# A nanobody against a Dickeya GIY-YIG domain-containing protein

The target, a GIY-YIG domain-containing protein from Dickeya: MCKKAKFQPWINLTKRQDIAEKHLQGVYMIAMGDTAPADCHITNKSIIYIGETTNQTLGKRIRQFAVSAFNEKPGHSGGNTFRKNNKEEFGNVPETMLWVSVCPIPIDGICASAYIRYLERRQILKFVRAHDKLPRCNRK

The starting nanobody, numbered sequentially rather than by an antibody scheme: DVQLQASGGGSVQAGGSLRLSCVASQNILDFLSMGWYRQVPGSQRERVALIAGSRPNYAGSVEGRFTISRDNAKNSIYLQMNNLKPEDSAVYYCRALDVYEYWGQGTQVTVSS

Predicted starting complex, target first:
Amino acid sequence: MCKKAKFQPWINLTKRQDIAEKHLQGVYMIAMGDTAPADCHITNKSIIYIGETTNQTLGKRIRQFAVSAFNEKPGHSGGNTFRKNNKEEFGNVPETMLWVSVCPIPIDGICASAYIRYLERRQILKFVRAHDKLPRCNRK
Amino acid sequence: DVQLQASGGGSVQAGGSLRLSCVASQNILDFLSMGWYRQVPGSQRERVALIAGSRPNYAGSVEGRFTISRDNAKNSIYLQMNNLKPEDSAVYYCRALDVYEYWGQGTQVTVSS
Repeated sequence: MCKKAKFQPWINLTKRQDIAEKHLQGVYMIAMGDTAPADCHITNKSIIYIGETTNQTLGKRIRQFAVSAFNEKPGHSGGNTFRKNNKEEFGNVPETMLWVSVCPIPIDGICASAYIRYLERRQILKFVRAHDKLPRCNRK
Repeated sequence: DVQLQASGGGSVQAGGSLRLSCVASQNILDFLSMGWYRQVPGSQRERVALIAGSRPNYAGSVEGRFTISRDNAKNSIYLQMNNLKPEDSAVYYCRALDVYEYWGQGTQVTVSS
């Protein structure tokens, strides 16, 4: 049992192939800025999306985010929301302004899916308790 | 809790220039983006220029004439407006975005023929 979520150092979204343990399932977060955020705290205001994957690897799911965000492929709801917000609110920023941090969960079986979904909801709750708002690209 | 103070509006003749300023009450590095919108009576506010990090984005009608810039030490953004046209006349609003959306008070820009 993981006692707390441990997010890895930020990696630029364009270098997502370099994510350690991307073959695992787990939770991830996306941030926006010229440089990586100074810390990996879930309450960082630069975080625009918190997500999970229980049916695919982190690497595959994060690629789906990037493709939906920048290449108009409908496969990732957070990426679709980012694409809309990028046109309307952010100013058409390039993929090089996005950063990803993963929390891989090396647990197999039926309990892994339930745990990962609980963990993602707990991270979103922490963000909402800190800011009284969802991350800008989360709809729920 | 976040305050944006816009200034620099005024009246100029066509072809003239103005520089708008917007000072934020907090570190502007904490915003996802900042920028300028404008509104004429009877219309919706329209995007003029946004800046996210160091990357500007402009509406097509102002590209090449307007420049948005940022001064992190002064917690400010600016809009340099050159070669102004009568259709640029509007109330200009500063906007900042994080998990919330913040608007400054408008500043009137009037461009005469």

Nothing here is measured: all structures and effects on binding are computed predictions.

## CDR1 and CDR2 around the target's Met32 and Phe90

The first candidate puts valine in place of Ser33 in the binder's CDR1, which confers improved predicted binding over the starting design. Serine hydrogen-bonds to the backbone of the target's Glu89 and touches Phe90. Valine gives up the bond but keeps the Phe90 contact, and its nonpolar surface probably suits that ring better. Nearby, the binder's Ala52 reaches the target's Met97, and the binder's Asn57 gains a bond to the target's Gly91 backbone. This becomes the working design.

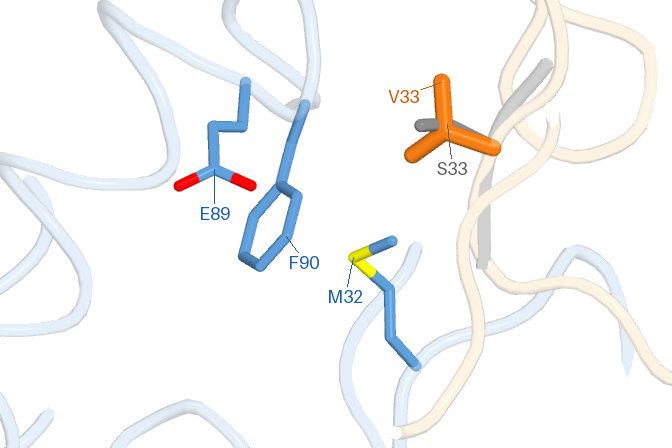
Valine (new, orange) in place of Ser33 (old, gray), with the target's Met32, Glu89 and Phe90 in blue. These views use one predicted model apiece and draw its polar contacts as dashes; a bond that most other predictions lack is treated as absent in the text.

The next candidate has phenylalanine in place of Ala52 and threonine in place of Ser54, both in CDR2. Compared with the working design, it is predicted to be far worse. Alanine rests against the target's Met97, and serine hydrogen-bonds to Asp34 through both backbone and side chain. The candidate has no reliably modelled binding position, so its contacts are unknown. Crowding is plausible, but neither change can be singled out.

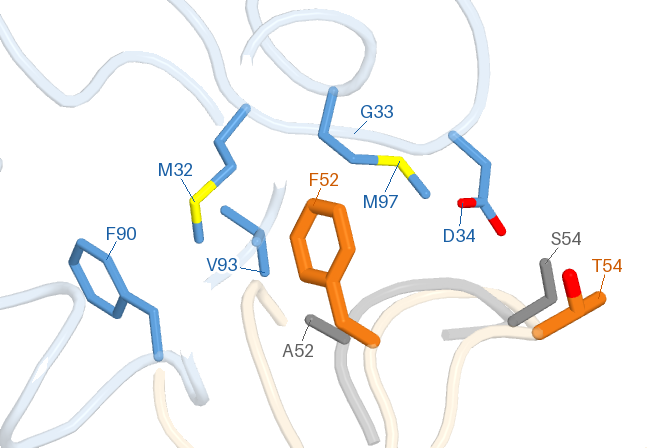
Phenylalanine and threonine in place of Ala52 and Ser54, with the target's Met32, Asp34, Phe90 and Met97.

With isoleucine in place of Val33, the nanobody looks in the model like a far worse binder than the working design. Isoleucine retains valine's contact with the target's Phe90 and also reaches Met32. The added contact does not explain the loss, though the extra carbon may overfill a tight space.

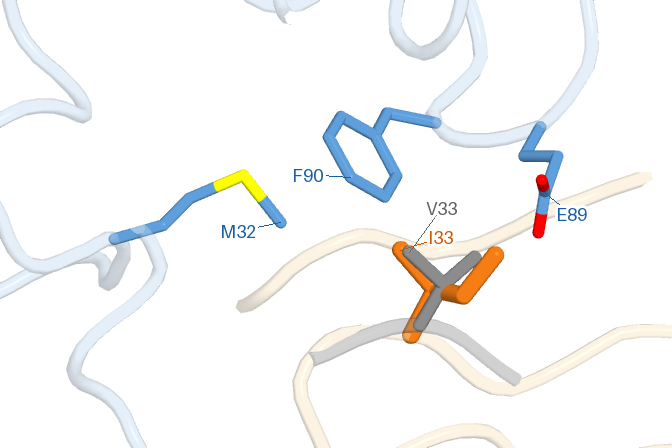
Isoleucine in place of Val33, with the target's Met32, Glu89 and Phe90.

Phenylalanine in place of Leu32 in CDR1, together with isoleucine in place of Leu50 in CDR2, is predicted to be unfavorable. The ring keeps leucine's contacts with the target's Met32, Ser46 and Ile48 and adds Phe90, while position 50 only grazes the target either way. However, the binder's Val33 leaves the target's Phe90, its Ala52 leaves Met97, and its Ser54 loses a bond to Asp34. The ring may displace its neighbors, although it is not tested alone. The working design stays.

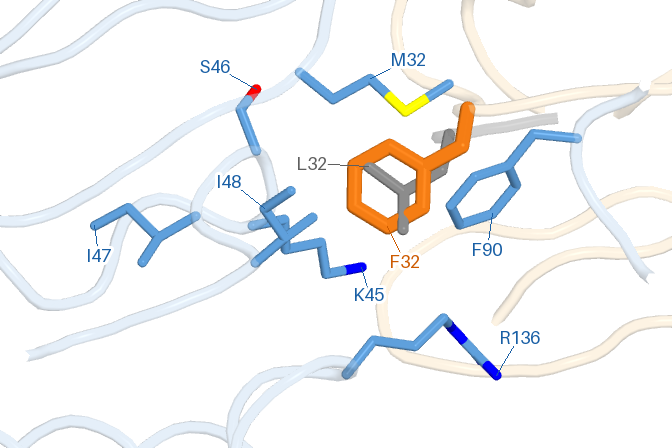
Phenylalanine in place of Leu32, with target residues including Met32, Ser46, Ile48 and Phe90.

## The target's Glu89 to Met97 stretch and the adjoining patch

For histidine in place of Arg55 in CDR2, the predicted outcome is a gain of affinity. Arginine lies against the target's Pro94 and Met97. Histidine keeps both, adds Val93 and hydrogen-bonds to the backbone of Gly91 and Asn92. A compact polar ring seems to suit this target loop better than a long, flexible chain. The binder's framework Arg47 also gains a bond to the target's Glu88 backbone. The change joins the working design.

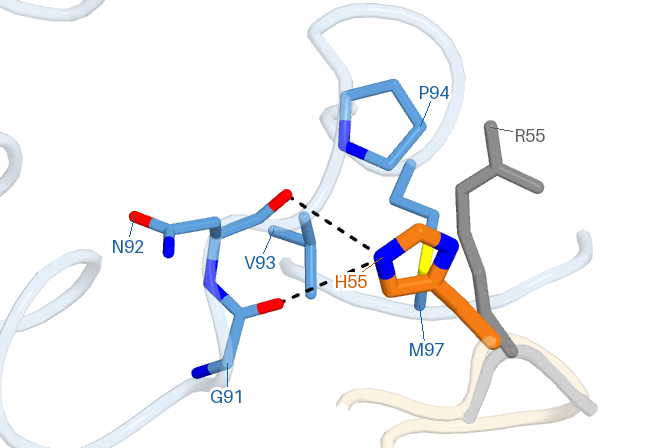
Histidine in place of Arg55, with the target's Gly91 to Pro94 and Met97.

Judged against the working design, isoleucine in place of Val33 with glycine in place of Leu50 greatly diminishes predicted binding. Isoleucine touches the target's Glu89 as well as Phe90, while glycine loses even leucine's light contact. The binder's Arg47 and Asn57 lose their bonds to the target's backbone, and its Leu97 leaves Phe90. Isoleucine alone already fares very badly, so the glycine's share is unclear.

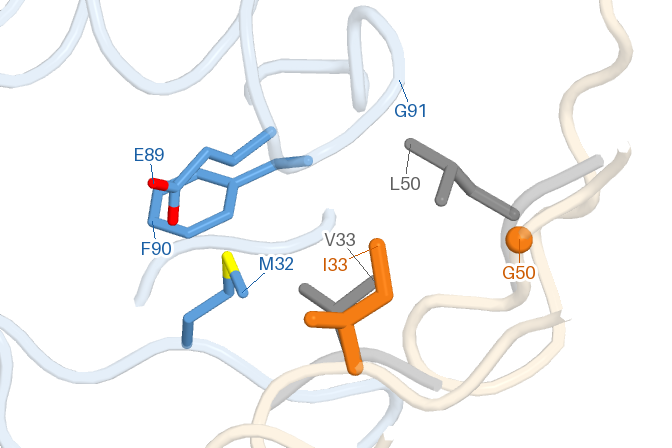
Isoleucine and glycine in place of Val33 and Leu50, with the target's Met32, Glu89, Phe90 and Gly91.

Arginine in place of Leu32, paired with phenylalanine in place of Leu50, comes out far worse than the working design in the prediction. Arginine trades the target's Ser46 for Phe90 and bonds to the Lys45 backbone, while phenylalanine presses more firmly on Glu89 and Gly91. The binder's Asp98 and Val99 lose their backbone bonds to the target's Arg136, and its Arg95 ends up near that like charge. A charge beside the target's nonpolar Met32 and Ile48 may be costly, but either change could be responsible.

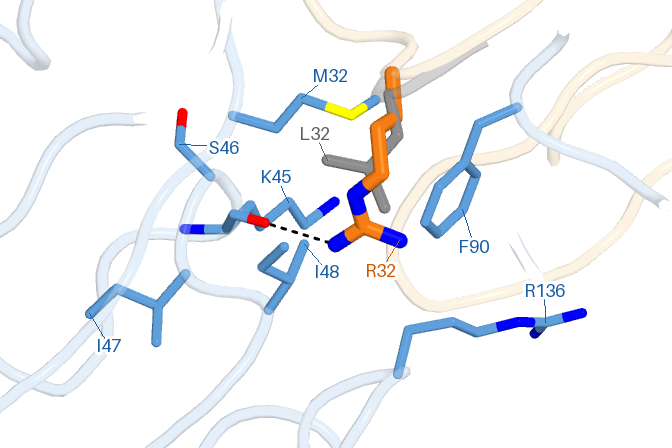
Arginine in place of Leu32, with target residues including Met32, Lys45, Ile48 and Phe90.

The candidate with leucine in place of Val33 is modelled as a far worse binder than the working design. Leucine still meets the target's Phe90, as the binder's Leu50 now does, but the binder's His55 loses its bond to the target's Gly91 backbone. Taken with the isoleucine result, this suggests that position 33 has little room for anything larger than valine.

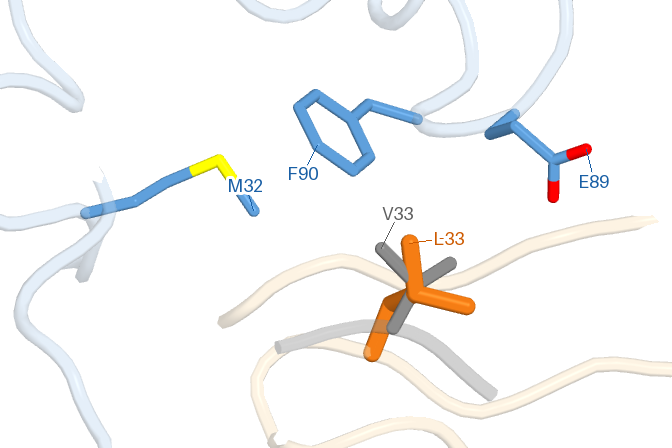
Leucine in place of Val33, with the target's Met32, Glu89 and Phe90.

Tryptophan in place of His55 has essentially no predicted effect. It keeps the bonds to the target's Gly91 and Asn92 backbone and the contacts with Val93 and Pro94, though the Met97 contact and the bond from the binder's Arg47 disappear. Both rings carry a hydrogen-bond donor, which may matter more here than size. Histidine stays.

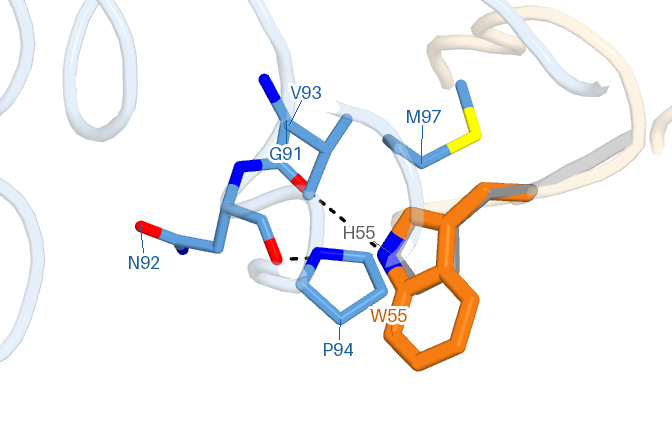
Tryptophan in place of His55, with the target's Gly91 to Pro94 and Met97.

## CDR3 near the target's Lys45, Glu89 and Arg136

For histidine in place of Tyr100 and threonine in place of Glu101, both in CDR3, the model predicts a gain of affinity. Like tyrosine, histidine bonds to the target's His131 backbone and lies against Lys133. It also picks up a backbone bond to the target's Arg136 as the binder's Val99 loses one. Glutamate can sit close to the target's similarly charged Glu89, whereas threonine hydrogen-bonds to Arg136. Relief of that repulsion may help, but the two effects cannot be separated. Both changes enter the working design.

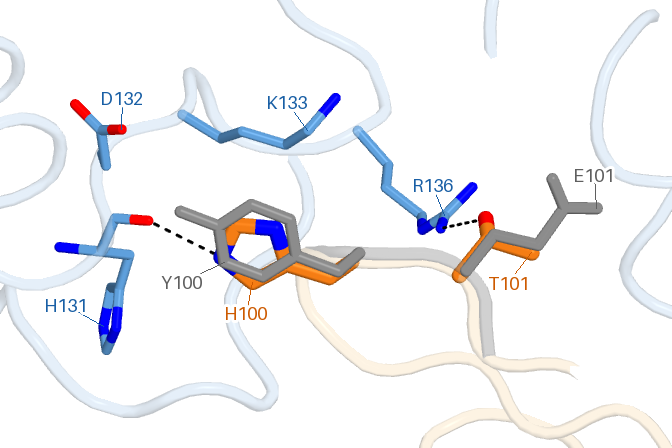
Histidine and threonine in place of Tyr100 and Glu101, with the target's His131, Asp132, Lys133 and Arg136.

Against this working design, threonine in place of Arg95 with tryptophan in place of Leu97, also in CDR3, confers greatly diminished predicted binding. Arginine forms a salt bridge with the target's Glu89 and bonds to its backbone, while threonine makes no lasting contact. Leucine lies against the target's Glu89, Phe90 and Arg136. Tryptophan keeps the latter two, reaches Met32 and bonds to the Glu89 backbone, but the binder's Leu32 leaves the target's Ile48. Both the lost charge pair and the added bulk could contribute.

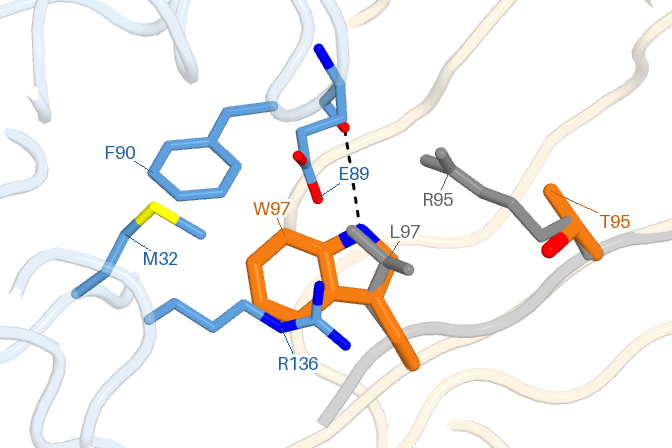
Tryptophan and threonine in place of Leu97 and Arg95, with the target's Met32, Glu89, Phe90 and Arg136.

Glutamine in place of His100 is computed to be about equivalent to the working design. It reproduces histidine's contacts with the target's His131, Lys133 and Arg136, so a ring appears unnecessary here. Histidine is retained.

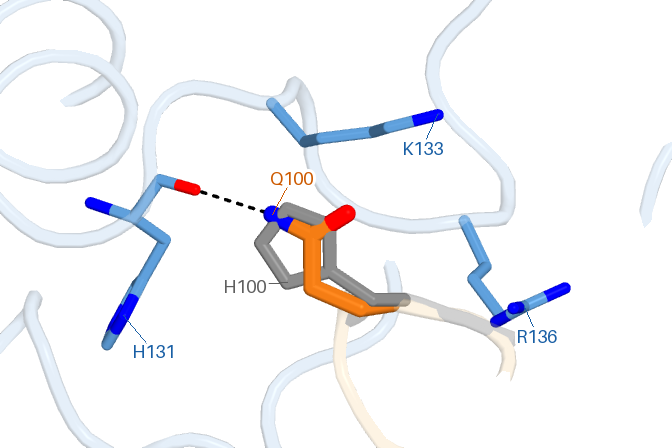
Glutamine in place of His100, with the target's His131, Lys133 and Arg136.

With asparagine in place of Asp98 in CDR3, the modelled candidate looks like neither a better nor a worse binder. The salt bridge to the target's Lys45 goes, while the backbone bond to Arg136 remains. The bridge may be worth little, or a new bond from the binder's Arg47 to the target's Lys87 backbone may offset its loss. Aspartate stays.

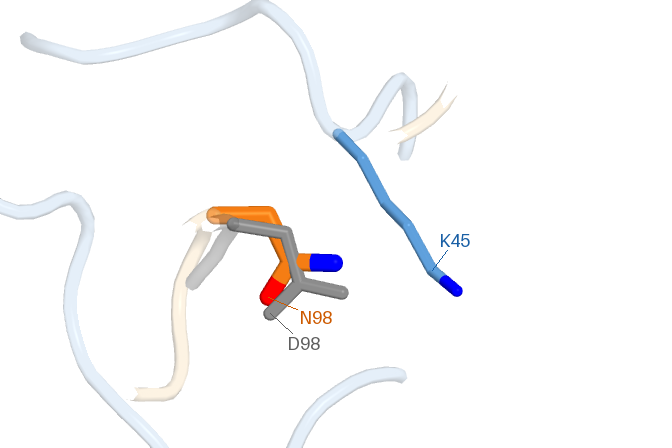
Asparagine in place of Asp98, with the target's Lys45.

## The CDR loops along the target's Gly91, Met32 and Phe90

Tyrosine in place of Asn57 in CDR2 has no appreciable predicted effect. It still touches the target's Gly91 but lacks asparagine's bond to that backbone, suggesting that the bond is dispensable. The change is not carried forward.

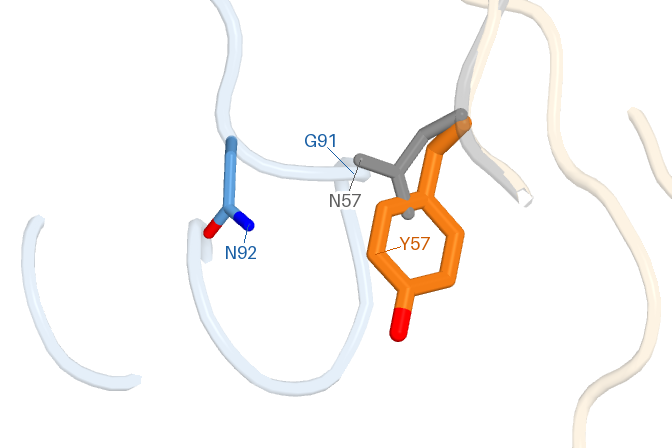
Tyrosine in place of Asn57, with the target's Gly91 and Asn92.

For histidine in place of Leu32 with glycine in place of Ala52, the prediction is a large loss of affinity. Histidine keeps leucine's contacts and adds a bond to the target's Met32 backbone, but glycine only brushes Val93 and Met97. The binder's Ser54 loses its bonds to the target's Asp34, which pairs with the binder's Arg70 instead. A polar ring on a nonpolar patch and a looser CDR2 are both plausible causes.

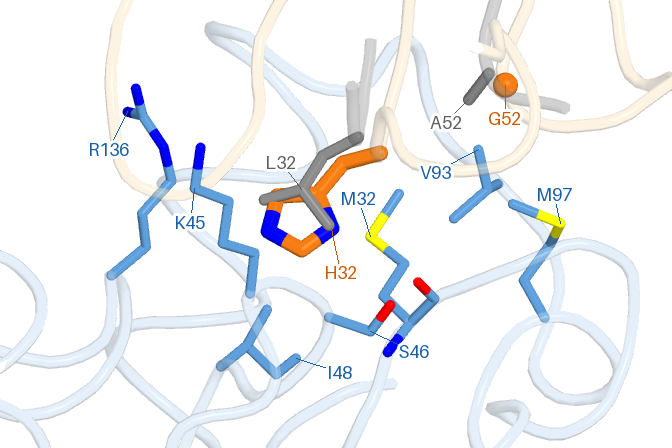
Histidine and glycine in place of Leu32 and Ala52, with target residues including Met32, Ile48, Val93 and Met97.

Relative to the working design, glutamate in place of Leu97 diminishes predicted binding. It forms a salt bridge with the target's Arg136, but gives up Phe90 and brings a negative charge close to Glu89. The binder's Arg95 also loses its bond to the target's Glu89 backbone. The repulsion and lost nonpolar contact probably outweigh the new bridge.

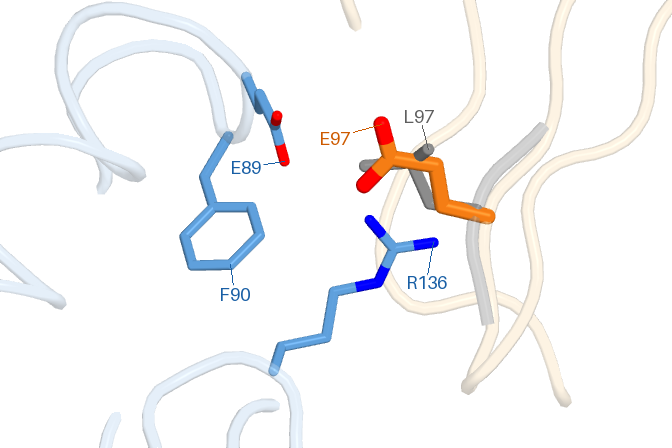
Glutamate in place of Leu97, with the target's Glu89, Phe90 and Arg136.

Lysine in place of Gly53 in CDR2 is predicted to be worse than the working design. Glycine only skims the target's Asp34 and Met97. Lysine lies against both and Gly33, yet forms no salt bridge with Asp34, and the binder's Ala52 loses the target's Met97. The loop may need glycine's small size or backbone freedom.

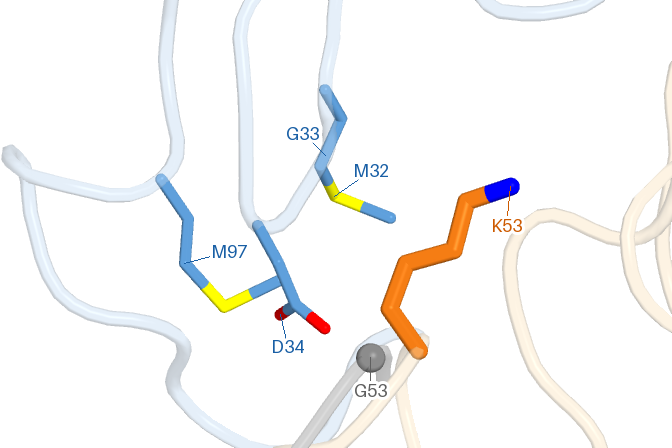
Lysine in place of Gly53, with the target's Met32, Gly33, Asp34 and Met97.

## What the predictions favor

The best design carries Val33, His55, His100 and Thr101, and is predicted to bind far better than the start, with a confidently modelled interface.

Its sequence: DVQLQASGGGSVQAGGSLRLSCVASQNILDFLVMGWYRQVPGSQRERVALIAGSHPNYAGSVEGRFTISRDNAKNSIYLQMNNLKPEDSAVYYCRALDVHTYWGQGTQVTVSS

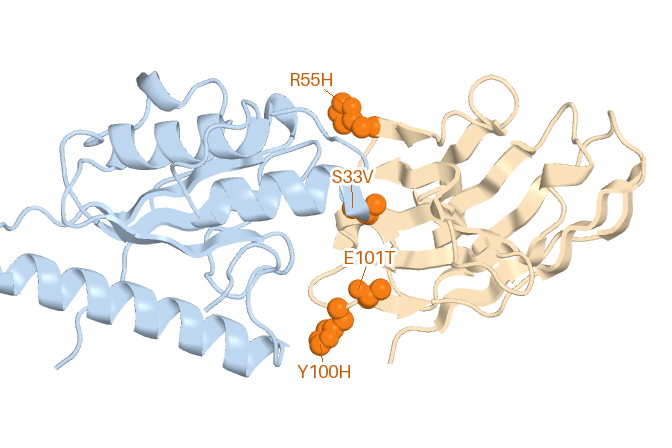
The final complex, with the target pale blue, the binder pale orange and the side chains that differ from the start as orange spheres.

The predictions favor closely fitting nonpolar side chains around the target's Met32, Ile48 and Phe90, supplied by the binder's Leu32, Val33 and Leu97. The size limit is clearest at position 33. Every replacement of Leu32 fares worse, though always alongside another change.

In CDR2, they favor keeping Ala52, Gly53 and Ser54 small beside the target's Asp34 and Met97. Position 55 suits a ring that can donate a hydrogen bond, lying against the target's Pro94, although its bonds to the target's backbone do not appear in every model.

In CDR3, they favor retaining Arg95 opposite the target's Glu89, Val99 against Phe127 and His131, and neutral polar residues at 100 and 101 near Arg136. Binder positions 57, 98 and 100 each tolerate the last substitution tried there.

The models argue against extra bulk at binder position 33, negative charge near the target's Glu89, and new contacts that come at the expense of neighboring ones.